Shaping an antibody against ferredoxin

The starting design was an antibody Fv that sat across the loops and helices of ferredoxin, a small iron-sulfur electron carrier.

The target sequence: MAIMITDECINCGACEPECPNNAIYEGGAEWRLSDGTSLHGPQTTPMGNSYDADEANPPKSMDIYFIVTDKCTECQGFHDEPQCAAVCPVDCCVDDPDHRETQEQLLAKKAFLHL

The starting design: VH: DVQLQESGPSLVKPSQTLSLTCSVTGDSITSQPWSWIRKFPGNRLEYMGYVKRKGGATYNPSLKSRISITRDTSKNQYYLDLNSVTTEDTATYYCANAALQYWGQGTLVTVSA VL: DIVLTQSPATLSVTPGNSVSLSCRASQSIRRVLHWYQQKSHESPRLLIKAASRLESGIPSRFSGSGSGTDFTLSINSVETEDFGMYFCQQTINLPFTFGGGTKLEIK

Computed backbone of the complex, before any changes:
């Protein structure tokens, strides 16, 4: 499953630099598919969403750090486990029950984000 | 523009309960967790605990049986109660959000007979 | 509890020179280390989150580095408003703990 951040988040910021795809953003921040990826211009993600990779999108949360699901690979192909969960002092980085993905799907997402 | 202001007594007798109020403006107290920190004479800082967005609290284990952090969402205030104080609890008390981005001005509380 | 040891306890510097302040953790805290400044008669001010992320509104002469157990706050070309206390804090494990502080003072 993709990873999500719960409202237990205390906004410490520890998780943000640990993401290999730059999928994690501070609350209120605009985000881009191109941040931390090789993507540019019009894209359709493996999840079926369409973006211009270089254009800003509205924040998914104003109050907590948030994870852009289309950019989250659960660290598959980089690390043995999600690094955001490993550093969270309050265990607020958890599986997203609404986005069940197989290892094959997560590796395909990695390949998409990085060429 | 988030602002925090501590209020409460500046002098508390040993064995009594130290009670402080933090008034928050510019944000709802349900939008993020809010904390209490104290600074002892000699510049030692202690993170005392925080109240969660949903109303429960997390405490420093060193204070566990003596501390209570609560809130009143209708007043946009949260509170510190520290029971059974001694002179060792003399410190400047700060309220802040849990990430320590926004701080109150601090209030010195002296515990003395 | 995770102990953070800051050194030196006092650092005297002439304005215009650069300095580095050390924070050492008793066990690995990865990058979960934050830096605060406290000037006389003021509340603490967050400078840096997660070892190296500069907070909005903090001058670019401040920077942070390190991971694991050894961390550094650097101030390039110290200005007179930079004098005061500096604290590190870890938030990887409860209880969250602070270092004992470094006083930066005019030489």
């Amino acid at each position: 499953m993709a990873i999500m951040i719960t409202d237990e988040c205390i906004n410490c910021g520890a998780c943000e630099p640990e993401c290999p795809n730059n999928a994690i953003y501070e609350g209120g921040a605009e985000w881009r598919l191109s941040d931390g990826t090789s993507l540019h211009g019009p894209q359709t993600t493996p999840m079926g969403n369409s973006y211009d990779a270089d254009e800003a999108n509205p924040p998914k949360s104003m109050d907590i750090y948030f994870i852009v699901t289309d950019k989250c690979t659960e660290c598959q192909g980089f690390h043995d486990e999600p690094q955001c969960a490993a550093v969270c002092p309050v265990d607020c980085c958890v599986d997203d029950p609404d986005h069940r993905e197989t290892q094959e799907q997560l590796l395909a997402k990695k390949a998409f984000l990085h060429l | 523009d988030v602002q925090l202001q501590e209020s409460g007594p500046s002098l508390v007798k040993p064995s009594q309960t130290l009670s402080l109020t933090c008034s928050v403006t510019g944000d709802s107290i349900t939008s993020q967790p809010w904390s209490w920190i104290r600074k002892f004479p000699g510049n030692r800082l202690e993170y005392m605990g925080y109240v969660k967005r949903k109303g429960g609290a997390t405490y420093n284990p060193s204070l566990k049986s003596r501390i209570s952090i609560t809130r009143d969402t209708s007043k946009n205030q949260y509170y510190l109660d520290l029971n059974s104080v001694t002179t060792e609890d003399t410190a400047t008390y700060y309220c802040a959000n849990a990430a320590l981005q926004y701080w109150g001005q601090g209030t010195l509380v002296t515990v003395s007979a | 509890d995770i102990v953070l040891t800051q050194s030196p306890a006092t650092l005297s510097v002439t304005p215009g020179n650069s300095v580095s302040l050390s924070c050492r953790a008793s066990q690995s805290i990865r990058r979960v280390l934050h830096w605060y400044q406290q000037k006389s008669h003021e509340s603490p001010r967050l400078l840096i989150k997660a070892a190296s992320r500069l907070e909005s509104g903090i001058p670019s002469r401040f920077s942070g580095s390190g991971s694991g157990t050894d961390f550094t706050l650097s101030i390039n070309s110290v200005e007179t408003e930079d004098f005061g206390m500096y604290f590190c804090q870890q938030t990887i494990n409860l209880p969250f703990t602070f270092g004992g502080g470094t006083k930066l003072e005019i030489k």

Numbering runs sequentially along each chain, not by an antibody scheme. Antibody residues are marked heavy or light, and unmarked ones are ferredoxin's. Heavy P33, heavy Y50, heavy A98 and light F96 surrounded the target's I10. Basic heavy-chain residues met D7 and E8, while light-chain arginines faced E16 and E18. All structures and binding changes here came from computation, not from laboratory measurement.

The first variant changed Y to Q at heavy position 50 and V to A at light 32, which had touched I10 and A14 respectively. When binding was assessed, it was predicted to be far weaker than for the template, meaning the best design so far. No reliable pose emerged, so the cause was uncertain, though both substitutions removed hydrophobic surface.

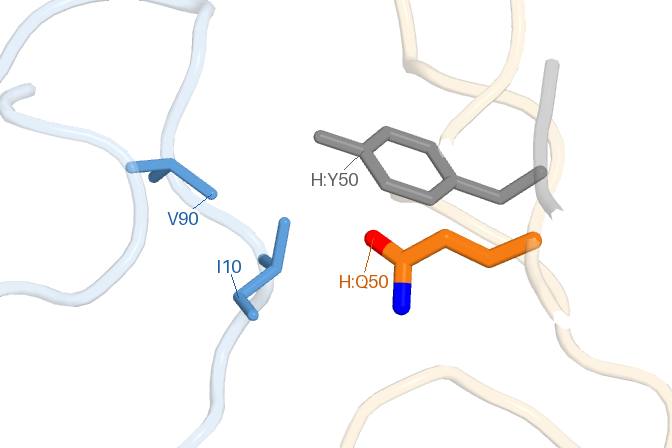
Y to Q at heavy 50 near I10 and V90, with the old side chain gray, the new one orange and target residues blue. Only one of the repeated predictions is pictured each time, with dashes for its possible hydrogen bonds; a bond that most other predictions lack is treated as absent in the text.

Next came H to Y at light 34, which had grazed C12, and R to K at light 53, which had bonded to E16, E26 and Y65. This variant was expected to bind more tightly and became the template. The tyrosine lay against C12 and hydrogen-bonded to its backbone, while the lysine kept only E16 and light K49 lost its contacts. The closer hold on C12 may have outweighed those losses.

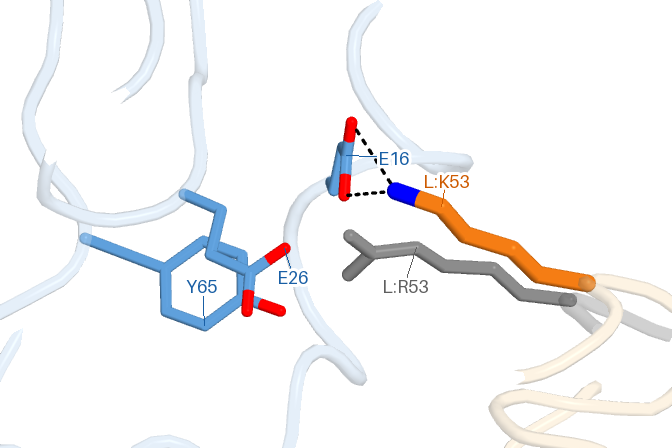
R to K at light 53, with E16, E26 and Y65.

Y to Q at heavy 50, beside I10, was then paired with R to P at light 30, which had contacted Q83 and V87. Introducing them sharply lowered predicted binding. Again the pose was unresolved, casting suspicion on the shared loss of tyrosine.

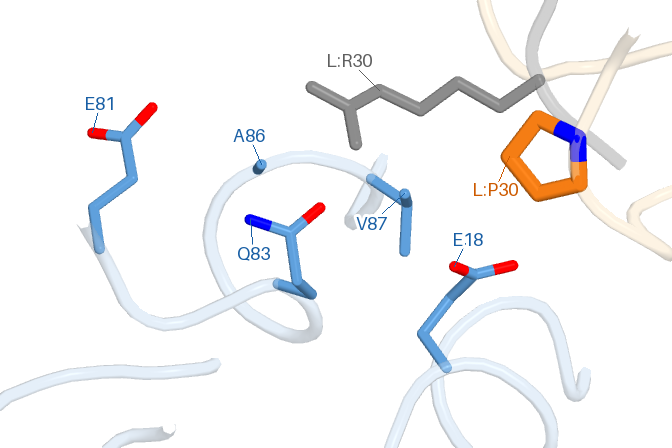
R to P at light 30, with E18, Q83 and V87.

A single substitution followed, Y to R at light 34, against C12. Modelled binding came out stronger, and the arginine was carried forward. It kept the backbone hydrogen bond without the packing, and light I92 reached V87. A positive charge perhaps suited this acidic target.

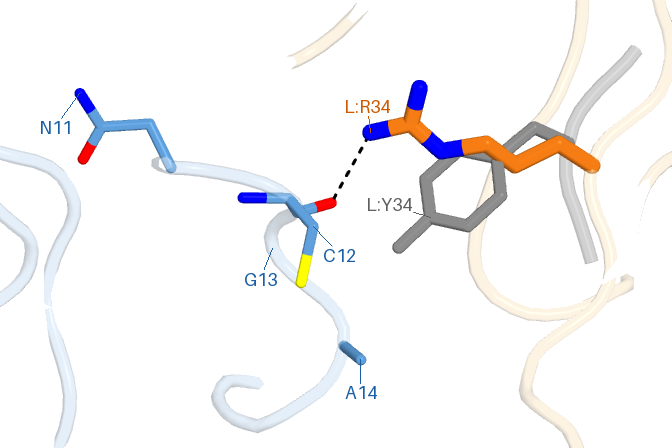
Y to R at light 34, with N11 through A14.

Then F to G at light 96 removed a ring that rested on I10 and P89. The variant was expected to bind less tightly than the template. Glycine made no lasting contact, and although light L94 picked up P89, that apparently could not replace the ring.

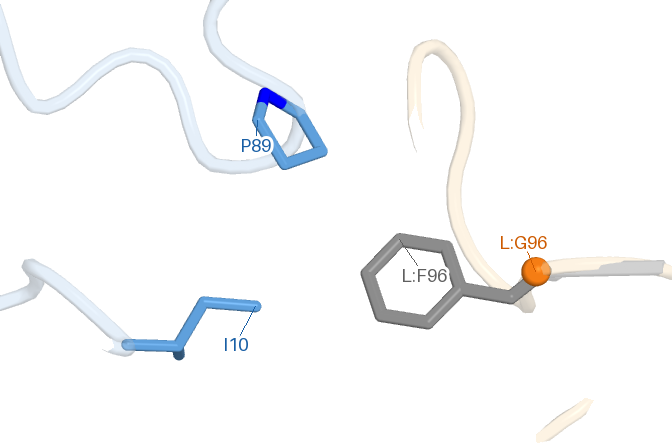
F to G at light 96, with I10 and P89.

A to V at light 50 and T to F at light 91 enlarged two residues, the first skimming P17, the second V87 and P89. Introducing both left predicted binding about level, and the template stood. Valine packed against P17 and phenylalanine against I10 and C12, so the contacts did not explain the lack of gain.

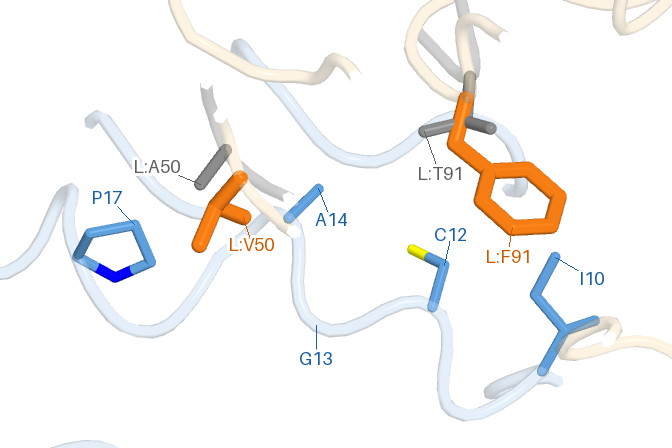
T to F at light 91 and A to V at light 50, with I10, C12 and P17.

Another variant combined P to A at heavy 33, on I10, R to Y at light 34, on C12, and R to L at heavy 53, which had hydrogen-bonded to the backbone of D7, C9 and D63. Its computed binding was far weaker. Alanine and tyrosine preserved their positions' contacts, but leucine merely leaned on I64. Its inability to donate side-chain hydrogen bonds was a likely cause.

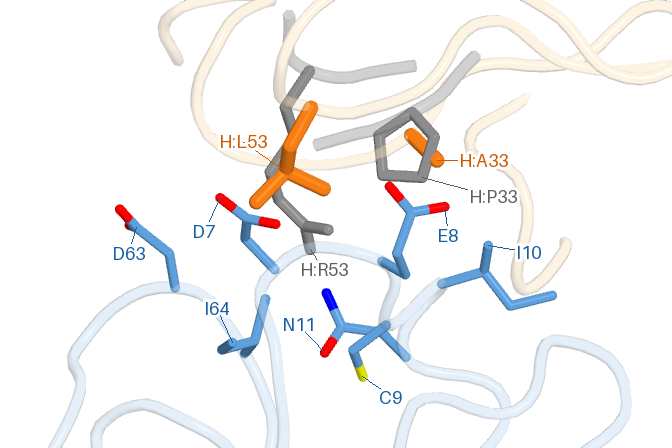
R to L at heavy 53 and P to A at heavy 33, with D7, C9, I10, D63 and I64.

A to P at heavy 99, against N11, came with I to R at light 92, against V87. This variant was expected to bind much less tightly. Both contacts survived, and arginine added a hydrogen bond to the A86 backbone, leaving the drop unexplained. Loop strain from proline or a charge beside V87 might have contributed.

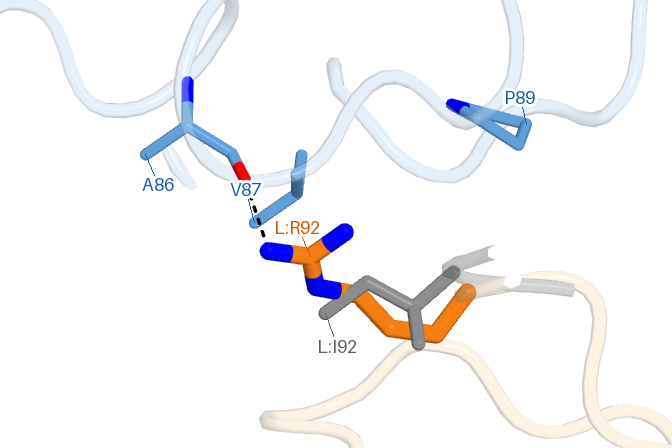
I to R at light 92, with A86, V87 and P89.

Next, R to Y at light 34, on the C12 backbone, joined A to V at light 50 and T to F at light 91, the residues skimming P17, V87 and P89. Introducing all three raised predicted binding, giving a new template. Valine met P17, phenylalanine covered I10 and C12, and tyrosine both packed and hydrogen-bonded at C12. The same pair had been neutral alongside arginine, so the preference at light 34 seemed to depend on its neighbours, perhaps because two rings fitted well together over C12.

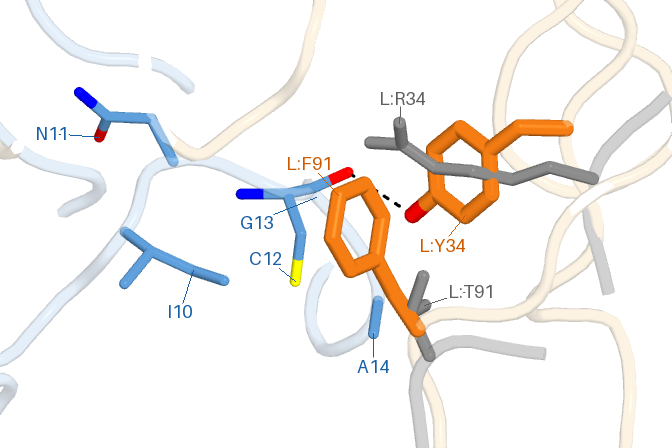
R to Y at light 34 and T to F at light 91, with I10 through A14.

Those rings over C12 then changed, Y to I at light 34 and F to W at light 91. Binding, as modelled, was weaker than the template's. Tryptophan still reached I10 and C12, but isoleucine held nothing consistently, suggesting that the tyrosine's reach and hydrogen bond were missed.

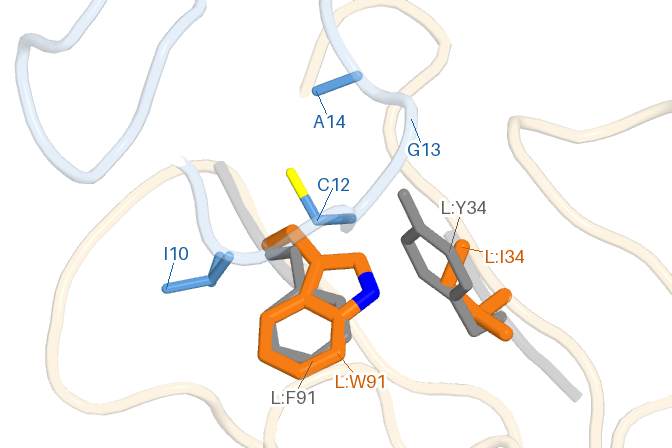
F to W at light 91 and Y to I at light 34, with I10 and C12.

P to G at heavy 33, on I10, accompanied Y to F at light 34, on C12. The variant was expected to bind far less tightly. Glycine let go of I10, and phenylalanine, lacking a hydroxyl, kept only the packing. Heavy R53 also traded its backbone bonds for salt bridges. Any of these changes could have mattered.

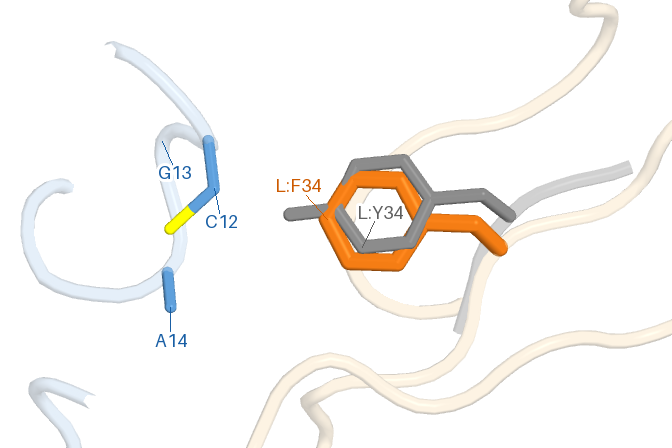
Y to F at light 34, with C12, G13 and A14.

Then came A to N at heavy 99, touching N11, and F to L at light 96, touching I10 and P89. Introducing them lowered predicted binding. Asparagine gained a hydrogen bond to the N11 backbone, but leucine fell out of steady contact, as glycine had. The site seemed to need the ring's reach.

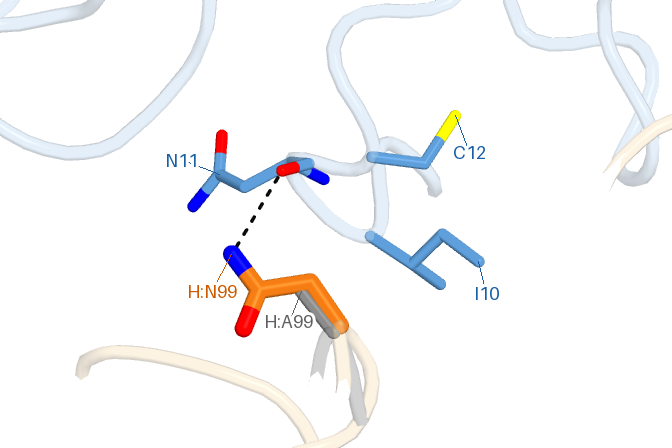
A to N at heavy 99, with I10, N11 and C12.

Y to L at heavy 50, on I10, was combined with R to G at light 30, which now contacted E18, Q83 and V87. The computed result was weaker binding. Leucine only brushed I10 and glycine had no stable partner, so both were probably too short.

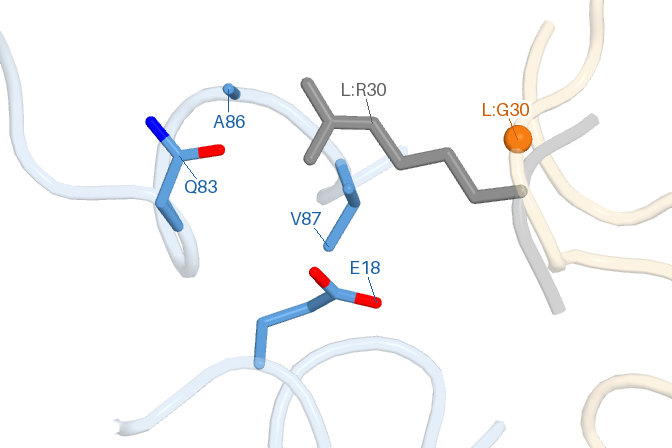
R to G at light 30, with E18, Q83, A86 and V87.

The next variant carried P to D at heavy 33, R to F at light 31 and Y to R at light 34, previously touching I10, the P17 backbone and C12 respectively. It was expected to bind much less tightly. Arginine kept the C12 hydrogen bond, but the others made only glancing contacts. Aspartate plausibly sat poorly near acidic E8 and hydrophobic I10.

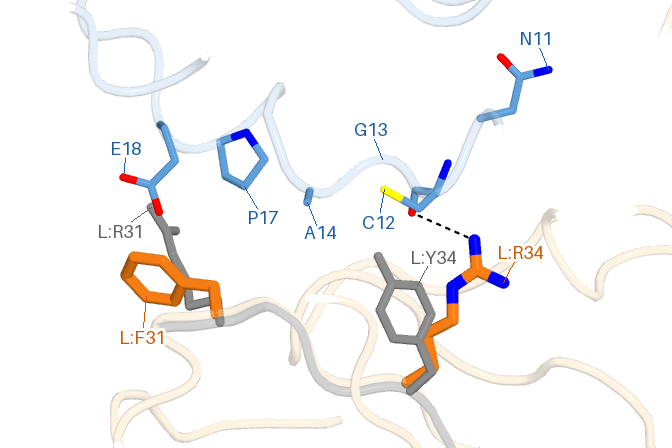
Y to R at light 34 and R to F at light 31, with C12, P17 and E18.

P to I at heavy 33 and Y to Q at light 34 again altered the contacts with I10 and C12. Introducing the pair reduced modelled binding. Isoleucine packed against E8 and I10, whereas glutamine scarcely reached C12, making the lost tyrosine the likelier cause.

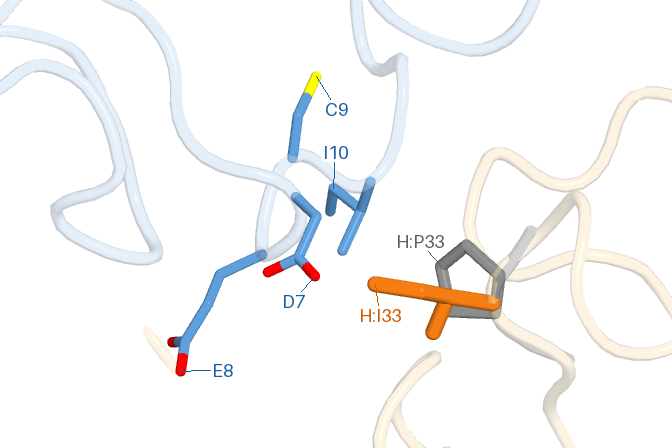
P to I at heavy 33, with D7 through I10.

R to W at light 30, which had contacted E18, Q83 and V87, came with I to F at light 92, also on V87. Predicted binding was stronger, and both entered the template. Tryptophan spread across E18, Q83, A86 and V87, while phenylalanine stayed on V87. Broad packing on this helical patch may have repaid the lost salt bridge and hydrogen bond, though neither substitution was tested alone.

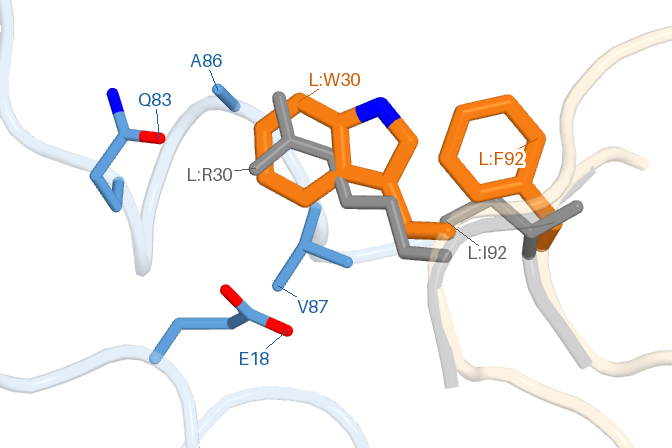
R to W at light 30 and I to F at light 92, with E18, Q83, A86 and V87.

K to L at heavy 54 and R to F at light 31 replaced the salt-bridge partners of D7 and E18, alongside F to L at light 92, on V87. This variant was expected to bind far less tightly. All three still packed, but those bridges vanished and heavy R53 again swapped backbone bonds for salt bridges. Hydrophobic contact seemed a poor replacement for these charges.

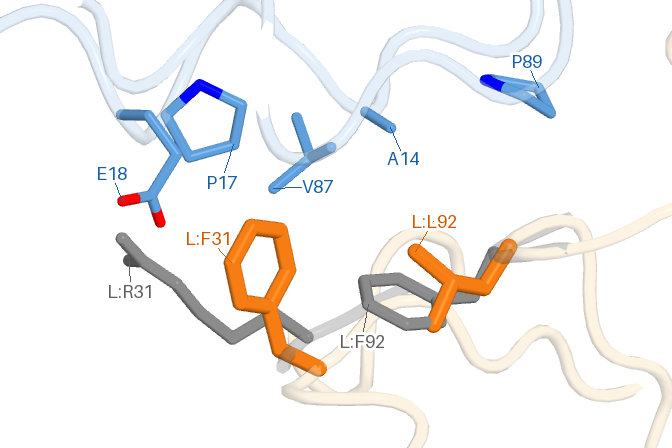
R to F at light 31 and F to L at light 92, with P17, E18 and V87.

Y to S at heavy 50 and Y to K at light 34 replaced the tyrosines on I10 and C12. Introducing them greatly lowered predicted binding. There was no trustworthy pose to interpret, though the result fitted a need for bulk beside I10.

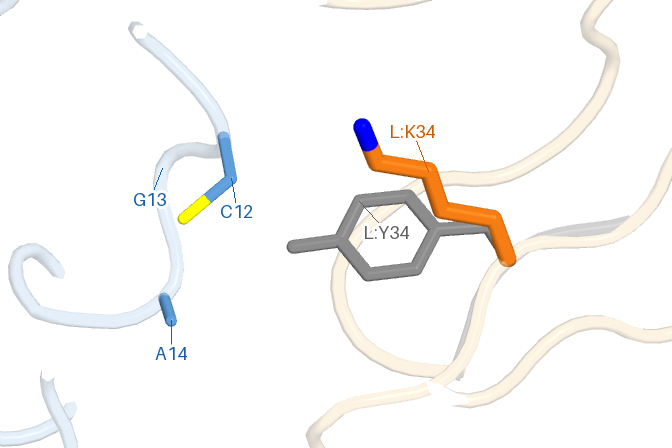
Y to K at light 34, laid onto the template's pose, with C12, G13 and A14.

The best design was therefore the template that gained light W30 and light F92, while retaining light Y34, light V50, light K53 and light F91. It had a confidently modelled interface and was predicted to bind far more strongly than the start.

Its sequence: VH: DVQLQESGPSLVKPSQTLSLTCSVTGDSITSQPWSWIRKFPGNRLEYMGYVKRKGGATYNPSLKSRISITRDTSKNQYYLDLNSVTTEDTATYYCANAALQYWGQGTLVTVSA VL: DIVLTQSPATLSVTPGNSVSLSCRASQSIWRVLYWYQQKSHESPRLLIKVASKLESGIPSRFSGSGSGTDFTLSINSVETEDFGMYFCQQFFNLPFTFGGGTKLEIK

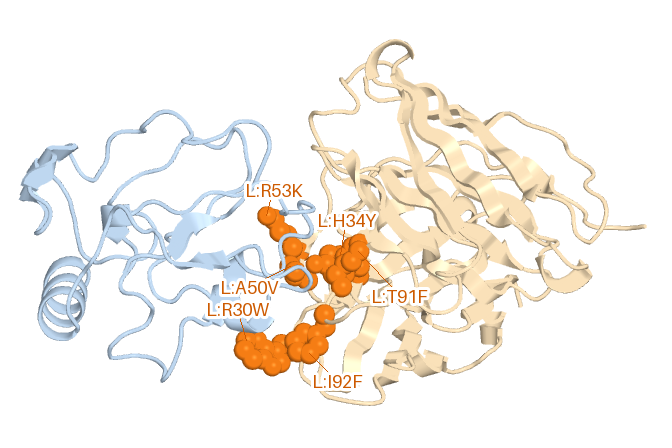
The final complex, with ferredoxin pale blue, the antibody pale orange and side chains differing from the start as orange spheres.

The predictions favored a hydrophobic enclosure around I10, built from heavy P33, heavy Y50, light F91 and light F96. They favored backbone hydrogen bonds from heavy R53 and from light 34, where tyrosine was preferred once light V50 and light F91 were present. Aromatics at light 30 and light 92 suited the V87 patch, while basic side chains at heavy 52, heavy 54, light 31 and light 53 matched the surrounding acids. Most substitutions came in groups, so individual roles remained inferences. Still, the predictions argued against shrinking the residues around I10, placing an acid beside it, adding prolines to contact loops, or trading the charges at heavy 53, heavy 54 and light 31 for hydrophobic side chains.